# Editing a nanobody against a KilA-N domain protein

The target, a KilA-N domain-containing protein from Sedimenticola selenatireducens: MAGVEITTDADGRFNLNALHKASGEGMGKRPQYWLNRQQTEELIAEIKSRDSGLYPISIQQGRSGGTFAVEQLAVAYANWISPRFYLQVIDVFLAYRKGELQPITKVSAQVPT

The starting nanobody: QVQLQESGGGLVQAGGSLRLSCAASGSLSNILQMGWYRQAPGKQRELVAVILKKFPNYADSVKGRFTISRDNAKNTVYLQMDSLRPEDTAVYYCNAVRRDNLDPFYWGQGTQVTVSS

Modelled complex:
Amino acid sequence: MAGVEITTDADGRFNLNALHKASGEGMGKRPQYWLNRQQTEELIAEIKSRDSGLYPISIQQGRSGGTFAVEQLAVAYANWISPRFYLQVIDVFLAYRKGELQPITKVSAQVPT
Amino acid sequence: QVQLQESGGGLVQAGGSLRLSCAASGSLSNILQMGWYRQAPGKQRELVAVILKKFPNYADSVKGRFTISRDNAKNTVYLQMDSLRPEDTAVYYCNAVRRDNLDPFYWGQGTQVTVSS
Repeated sequence: MAGVEITTDADGRFNLNALHKASGEGMGKRPQYWLNRQQTEELIAEIKSRDSGLYPISIQQGRSGGTFAVEQLAVAYANWISPRFYLQVIDVFLAYRKGELQPITKVSAQVPT
Repeated sequence: QVQLQESGGGLVQAGGSLRLSCAASGSLSNILQMGWYRQAPGKQRELVAVILKKFPNYADSVKGRFTISRDNAKNTVYLQMDSLRPEDTAVYYCNAVRRDNLDPFYWGQGTQVTVSS
């Protein structure tokens, strides 16, 4: 629980590298290996078939960069990491929907112009 | 190491079309994403279009006018640019992202696209 901070990009996509860090899992669970799975590709295809204009995964360069994904894909990634991590992530989302927690989101170093 | 070579830039009138090509060479395994960014004078480099595996994605400013495609047999990505506007004037950079890890971004040298009124 402590130190689980999930940042988002400007479009509200979740940083999967931050999820990976929060999970404590090793290099074999990095987002790039998840992206190579056939099941992941099928999920992306289904999401885009329902909304062809959606930009569900953005790979961003720099210190605040990483692989950013829409909520449905972020949850799928958490599930791939481990059942325990998946349930932790889902518990946070369920508490948010019940109004028990405010979303813990952090847009990359946002500064007014 | 991945080397990227752009071609197809030039001068075109507003409403016209151009097709950019970018051929990849070198260590071509594990290229996850290819795409195009652009930089106009006095502005920051911005995403135009990328194709992640087989899934294309576009900046809002170019949706419906630009089409990205990828020929894996030739390790080449294309950007078909239709209905060009003067604000599309920029240096266009090819980009490749490798799957494997730490510093996956590779860039071409850029090709100038100029759209006259």

The site combined target helices bearing Gln32, Leu35, Asn36, Glu41 and Lys48, a loop bearing Tyr55, and a strand bearing Ile57 and Ile59. Of the binder's three recognition loops, CDR1 met target Leu35 and Ile59, CDR2 lay against target residues from Glu41 to Ile57, and CDR3 reached target Gln32 and Ile59. Numbering is sequential along each chain and follows no antibody scheme.

All structures here were computer models, and all binding effects were predicted from them without measurement. Each trial edited the incumbent, the best binder so far. Residues belong to the binder unless identified as the target's.

## The loops facing target Gln32 and Glu41

In trial 1, with Gln33Asn + Arg99Leu, predicted binding weakened sharply. Gln33 had rested against target Ile59, while Arg99 had met target Gln32 and Asn36, with a backbone hydrogen bond to the former. Leucine may have suited those polar neighbours poorly, but the variant could not be placed reliably, and neither edit was isolated.

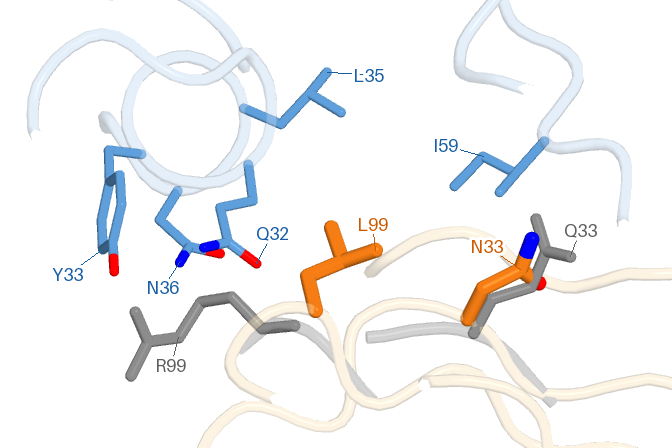
Arg99Leu + Gln33Asn near target Gln32, Asn36 and Ile59, with old side chains gray, new ones orange and target residues blue. These views use one predicted model apiece and draw its polar contacts as dashes; the text follows the consensus of the predictions, so the two can differ.

Against the target, trial 2's Leu32Val + Asn57Ser + Asp100Leu form was predicted to perform far worse than the incumbent. No dependable binding geometry emerged. Leu32 had touched target Leu35 and Ile59, and Asn57 had hydrogen-bonded to target Lys48, so their smaller replacements may have fallen short.

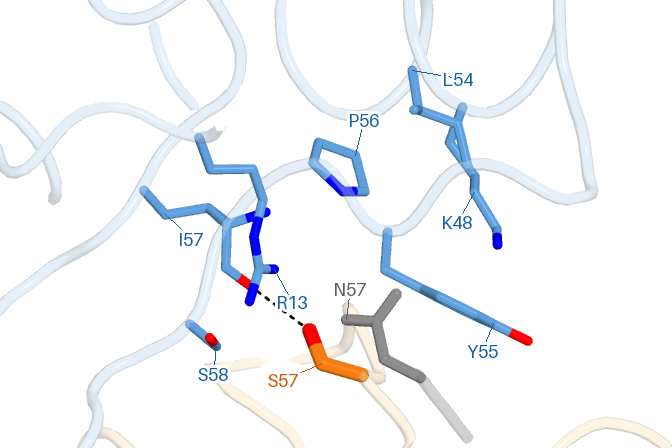
Asn57Ser beside target Lys48 and Tyr55.

If tested, trial 3's Lys54Arg + Asn101Asp was expected to come out ahead of the incumbent, and both edits were carried forward. Lys54 had only grazed target Glu41, whereas Arg54 lay against it and formed a salt bridge, a pairing of opposite charges. Asp101 stayed peripheral, while Asp100 and Trp107 gained hydrogen bonds to target Tyr33 and Gln61, respectively. Arginine's broad guanidinium group pairs well with a carboxylate, which offered a plausible explanation, although either edit could have contributed.

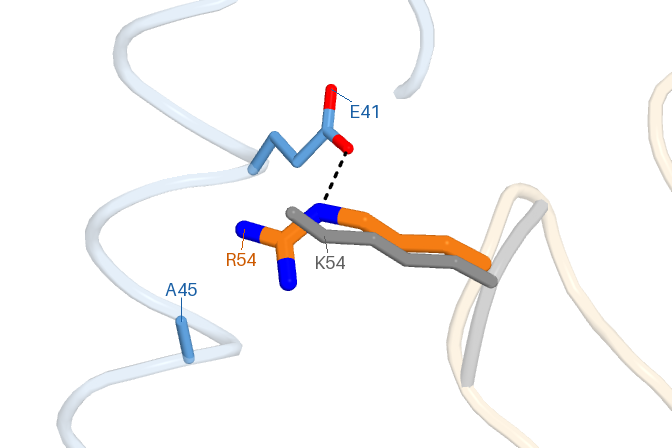
Lys54Arg beside target Glu41 and Ala45.

With Leu52Gly + Phe55Ser + Arg99Gly in trial 4, modelled binding fell steeply. Leu52 had covered target Ile57, and Phe55 had lain along target Glu41, Ile44, Ala45 and Lys48. Stripping three large side chains probably removed too much contact surface, and no convincing complex was obtained.

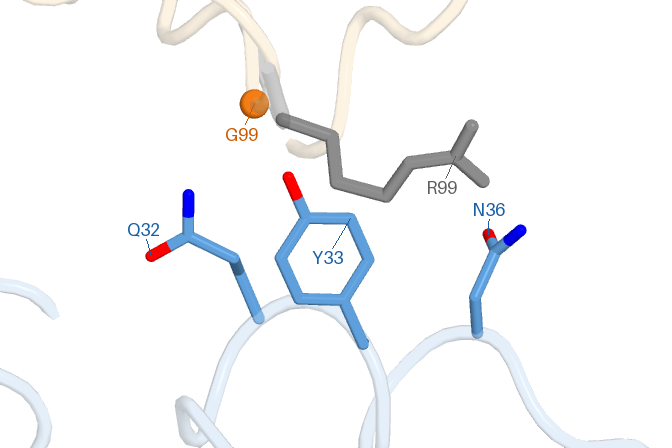
Arg99Gly near target Gln32, Tyr33 and Asn36, with the variant overlaid on the earlier design's pose.

Trial 5's Leu32Ser + Arg54Gly + Asp100Ser form performed far worse than the incumbent in the predictions. Its placement was uncertain, but the edits removed the side chains that had touched target Leu35, paired with target Glu41 and hydrogen-bonded to target Tyr33. Any of these losses could have mattered.

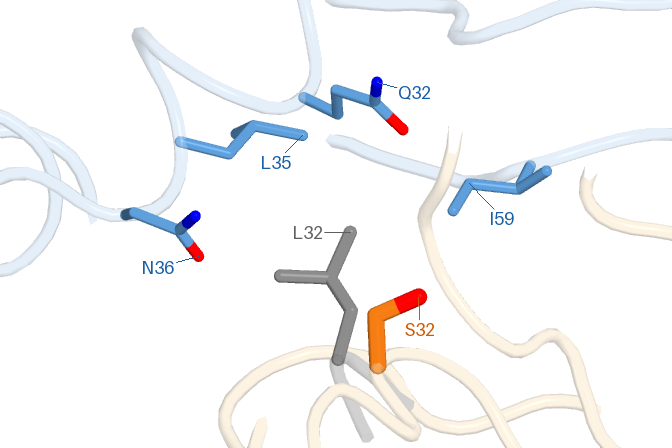
Leu32Ser near target Gln32, Leu35 and Ile59.

## Around target Lys48 and Tyr55

Trial 6's Asn57Met + Asp100Val + Phe105Leu was expected to finish far behind the incumbent. The binder shifted. Met57 touched target Arg13 and Tyr55 but lacked asparagine's hydrogen bond to target Lys48, and Pro56 lost its backbone bond to that lysine too. Where Phe105 had spanned target Ile59, Gln60 and Gln61, leucine reached only the last. New contacts from Val100 to target Gln32 and Ile59 apparently could not compensate.

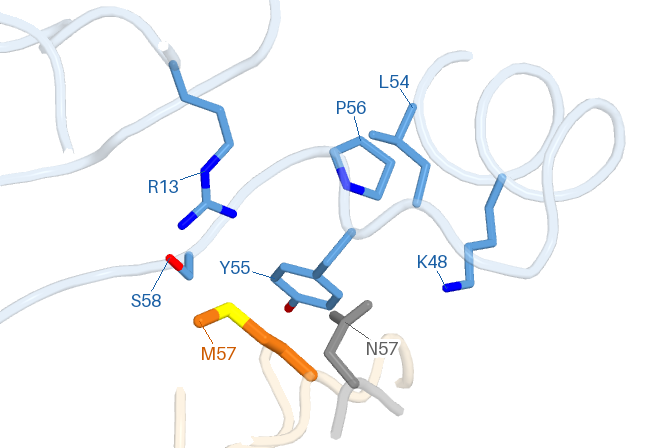
Asn57Met among target Arg13, Lys48 and Tyr55.

With Tyr58Arg + Asp101Ser + Leu102Tyr in trial 7, computed binding weakened greatly. The old residues had only brushed the target and the new ones made no stable contact, so local contacts explained little. The harm may have been indirect, since Leu47 left target Tyr55, and Pro56 and Lys63 lost their hydrogen bonds to target Lys48 and Gly53.

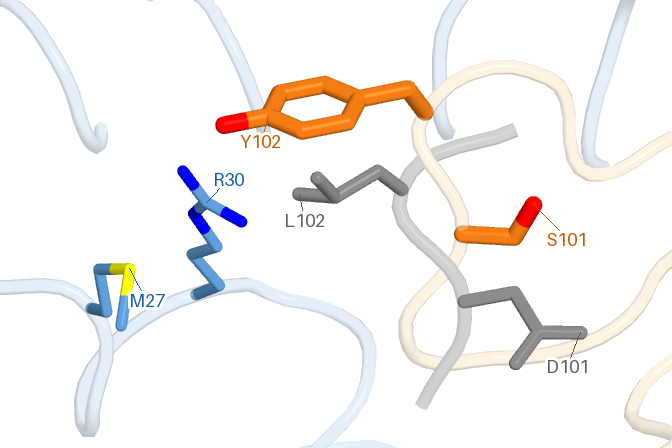
Leu102Tyr + Asp101Ser with target Met27 and Arg30.

Against the target, trial 8's Phe55Leu + Asp100Glu form was predicted to perform worse than the incumbent. Leu55 kept contact with target Glu41, Ile44 and Ala45 but missed target Lys48, suggesting that the aromatic ring's reach was useful. Glu100 touched target Tyr33 without the earlier hydrogen bond, and Arg99 lost its backbone bond to target Gln32.

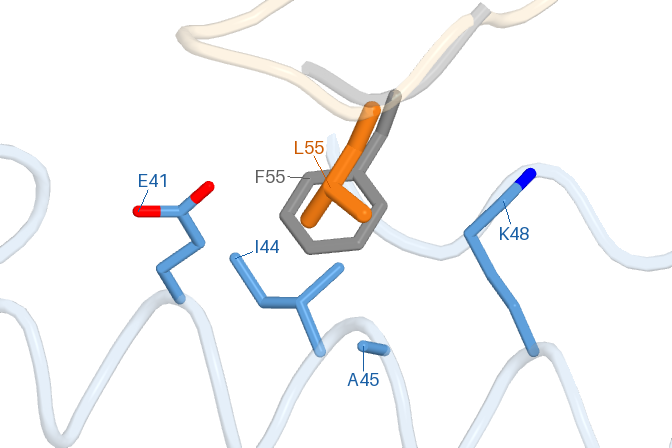
Phe55Leu against target Glu41, Ile44, Ala45 and Lys48.

If tested, trial 9's Phe55Met + Asp103Arg was expected to trail the incumbent. Met55 reached only target Ile44 and Ala45, Arg103 gave up a faint contact with target Gln61, and Arg99 again lost its backbone bond. Together with trial 8, this suggested that a flat ring covered the helix better than a nonaromatic chain, though both trials included a second edit.

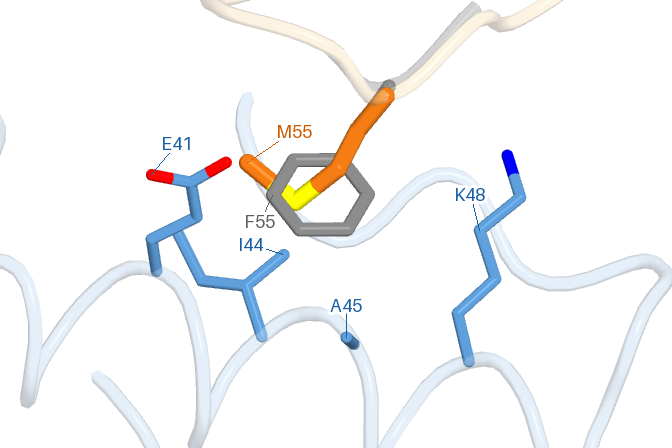
Phe55Met against target Glu41, Ile44, Ala45 and Lys48.

## Target Leu35, Glu41 and the strand

With Leu32Asp + Arg54Ser + Tyr58His in trial 10, predicted binding dropped sharply. There was no trustworthy complex to inspect. Burying aspartate's charge beside the nonpolar target Leu35 would probably have been costly, and serine could not replace the salt bridge to target Glu41.

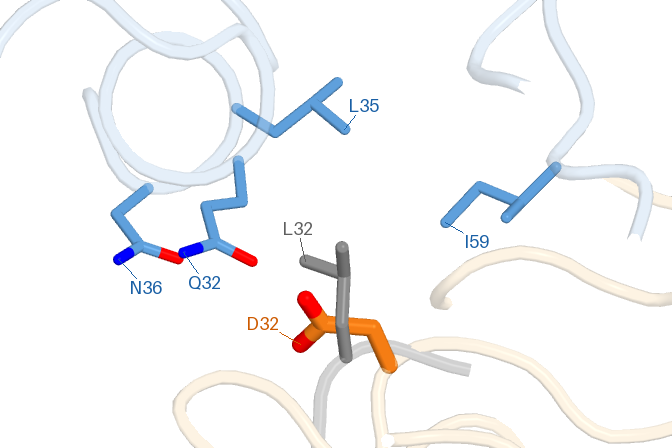
Leu32Asp near target Gln32, Leu35 and Ile59.

Trial 11's Tyr58Asn + Leu102Ile + Phe105Tyr form was computed to fare far worse than the incumbent. Tyr105 retained target Gln61 but lost target Ile59 and Gln60, perhaps because its added hydroxyl was hard to accommodate. Elsewhere, Phe55 and Pro56 lost contacts with target Lys48, and Leu47 with target Tyr55. Gln33 gained a hydrogen bond to the backbone of target Ile59, as it had in trials 6 and 7, so a new bond alone was no sign of progress.

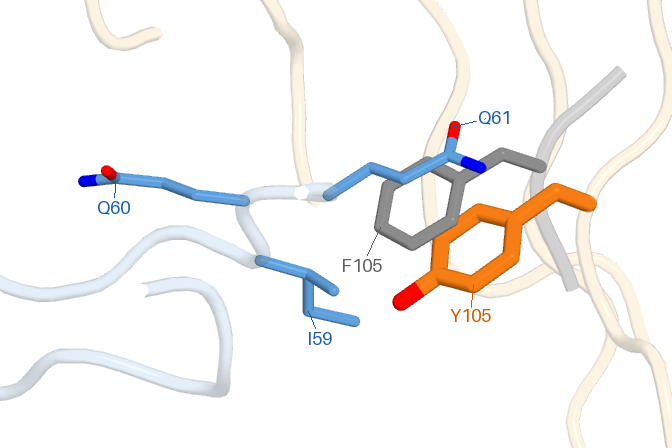
Phe105Tyr beside target Ile59, Gln60 and Gln61.

Trial 12's Ile31Phe + Lys53Leu + Asp103Gly was expected to come out ahead of the incumbent, and all three edits were carried forward. Lys53 had formed a salt bridge with target Glu41; Leu53 simply rested against that residue, while Arg54 still paired with its charge. Phe31 made no lasting contact, and Gly103 only skimmed target Gln61. At target Gln32, Asp100 took over backbone hydrogen bonding from Arg99, and Leu102 gained contact as Leu32 lost it. Glycine's flexibility may have let CDR3 resettle, but no single edit could be credited.

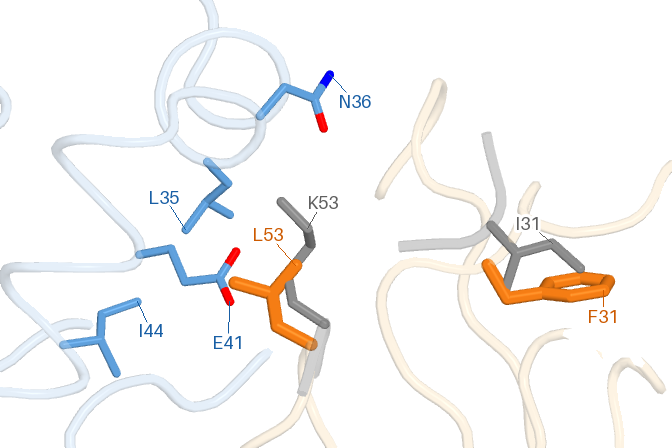
Lys53Leu + Ile31Phe with target Leu35, Asn36, Glu41 and Ile44.

With Leu32Ile + Pro104Asn in trial 13, predicted binding held about steady, and the incumbent stayed. Ile32 touched target Leu35 as leucine had, consistent with tolerance for a nonpolar side chain of the same size. Asn104 lost proline's marginal contact with target Gln61, while Trp107 gained a hydrogen bond there.

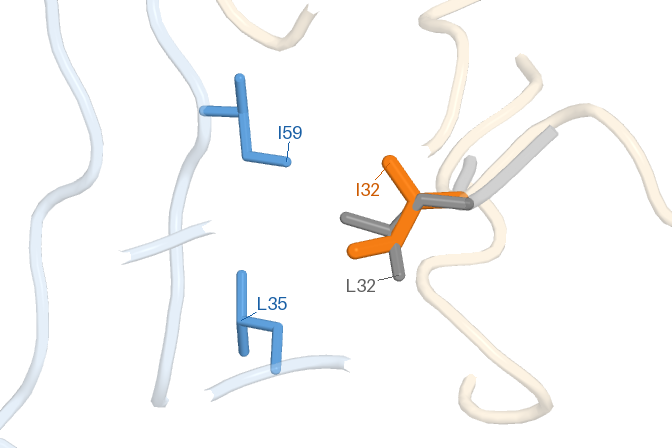
Leu32Ile near target Leu35 and Ile59.

Against the target, trial 14's Leu52Asp + Leu53Phe form was predicted to do far worse than the incumbent. Its position could not be established. Leu52 had nestled against target Ile57 and Ile59, which offered no partner for a charge, so aspartate was a likely liability. The bulkier Phe53 might also have crowded target Glu41.

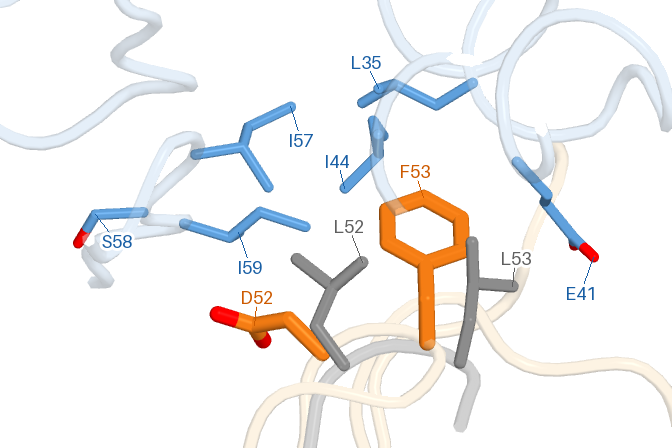
Leu53Phe + Leu52Asp near target Glu41, Ile57 and Ile59.

If tested, trial 15's Gly103Tyr + Pro104Gly was expected to fall behind the incumbent. Both positions lost their light touch on target Gln61, although Trp107 gained a hydrogen bond to it. Val97 left target Ile59 as Leu32 reached it. Moving a flexible glycine and removing a rigid proline may have altered the loop, but the contacts gave no clear cause.

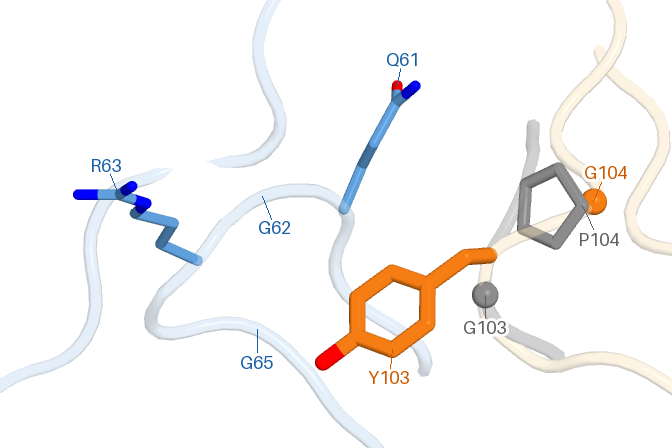
Gly103Tyr + Pro104Gly with target Gln61, Gly62 and Arg63.

## The CDR2 polar contacts and the other loops

With Leu32Tyr + Arg54Glu + Asp100Leu in trial 16, modelled binding weakened markedly. The binder shifted, Tyr32 hydrogen-bonded to the backbone of target Leu35, and Leu100 preserved the backbone bond to target Gln32. However, Glu54 lost the salt bridge to target Glu41 and may have been repelled by its like charge. Phe55 also left that glutamate, and Pro56 lost its bond to target Lys48.

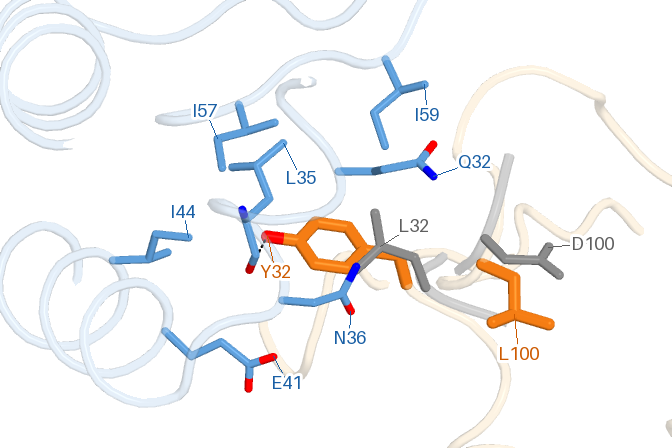
Leu32Tyr + Asp100Leu near target Gln32, Leu35 and Asn36.

Trial 17's Asn57Phe + Asp101Tyr form performed far worse than the incumbent in the predictions. Phe57 lay against target Tyr55 and target Pro56 but could not hydrogen-bond to target Lys48. Tyr101 remained marginal, and Asp100 lost its backbone bond to target Gln32. As with methionine earlier, nonpolar contact at position 57 seemed a poor exchange for asparagine's amide.

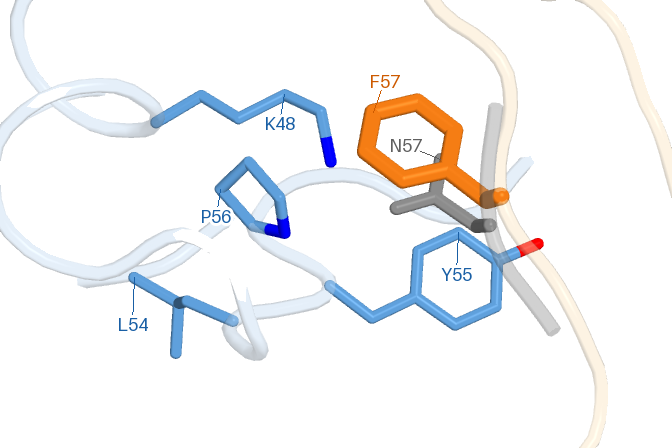
Asn57Phe beside the target's Lys48, Tyr55 and Pro56.

Trial 18's Pro56His + Leu102Ala was expected to land far behind the incumbent. His56 only grazed target Lys48, and the hydrogen bonds to it from both positions 56 and 57 disappeared. Proline's ring may have held the backbone in a suitable shape, which is how a side chain can matter to a backbone bond. Meanwhile, the small Ala102 scarcely reached target Gln32, and Asp100 lost its bond there.

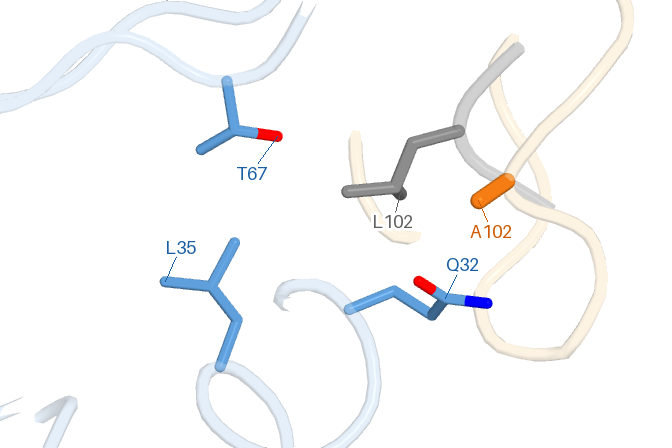
Leu102Ala near target Gln32, Leu35 and Thr67.

With Arg54Glu + Val97Leu in trial 19, predicted binding weakened severely. No reliable arrangement was found. The charge reversal again removed the partner of target Glu41, and leucine may have been too large where Val97 had fitted against target Ile59.

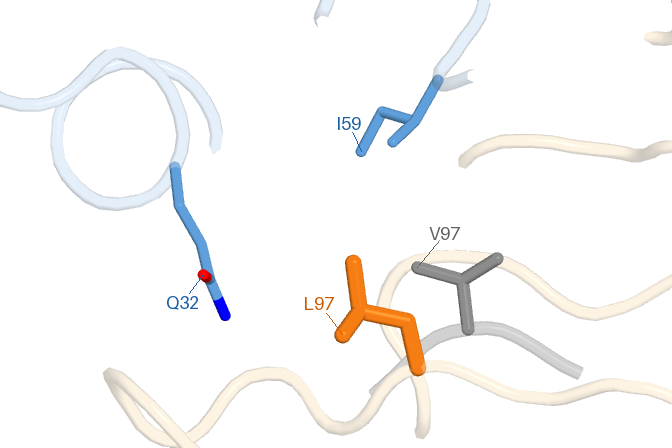
Val97Leu near target Gln32 and Ile59.

## The interface as a whole

The best design combined Lys54Arg + Asn101Asp from trial 3 with Ile31Phe + Lys53Leu + Asp103Gly from trial 12. It was predicted to bind far better than the starting nanobody, and its interface was modelled with confidence.

Its sequence: QVQLQESGGGLVQAGGSLRLSCAASGSLSNFLQMGWYRQAPGKQRELVAVILLRFPNYADSVKGRFTISRDNAKNTVYLQMDSLRPEDTAVYYCNAVRRDDLGPFYWGQGTQVTVSS

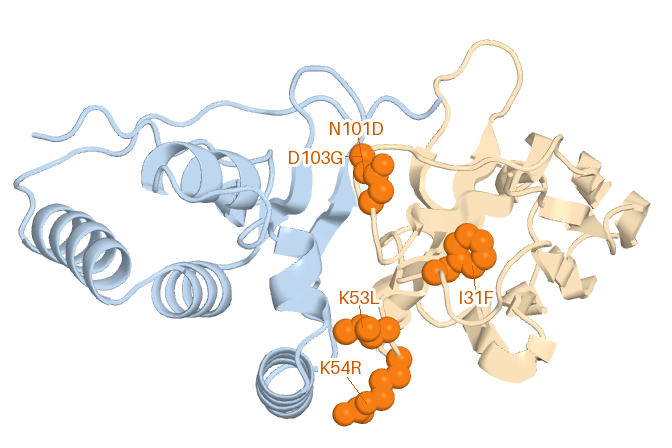
The final complex, with the target pale blue, the binder pale orange and side chains that differ from the start as orange spheres.

The predictions favored a CDR2 matched to the helix bearing target Glu41 and Lys48. That meant a positive Arg54 for the glutamate with Leu53 alongside, an aromatic Phe55 along the helix, and a rigid Pro56 and polar Asn57 hydrogen-bonding to the lysine.

They also favored well-fitted nonpolar side chains: leucine or isoleucine at position 32 against target Leu35, Leu52, Val97 and Phe105 around target Ile59, and framework Leu47 on target Tyr55. In CDR3, Arg99 hydrogen-bonded to target Asn36, while Leu102 and the backbone of Asp100 engaged target Gln32.

Because edits always came in groups, these preferences remained inferences. The predictions argued against negative charge at positions 32, 52 and 54, against shrinking the main nonpolar side chains, and against trading the hydrogen bonds to target Lys48 for extra bulk.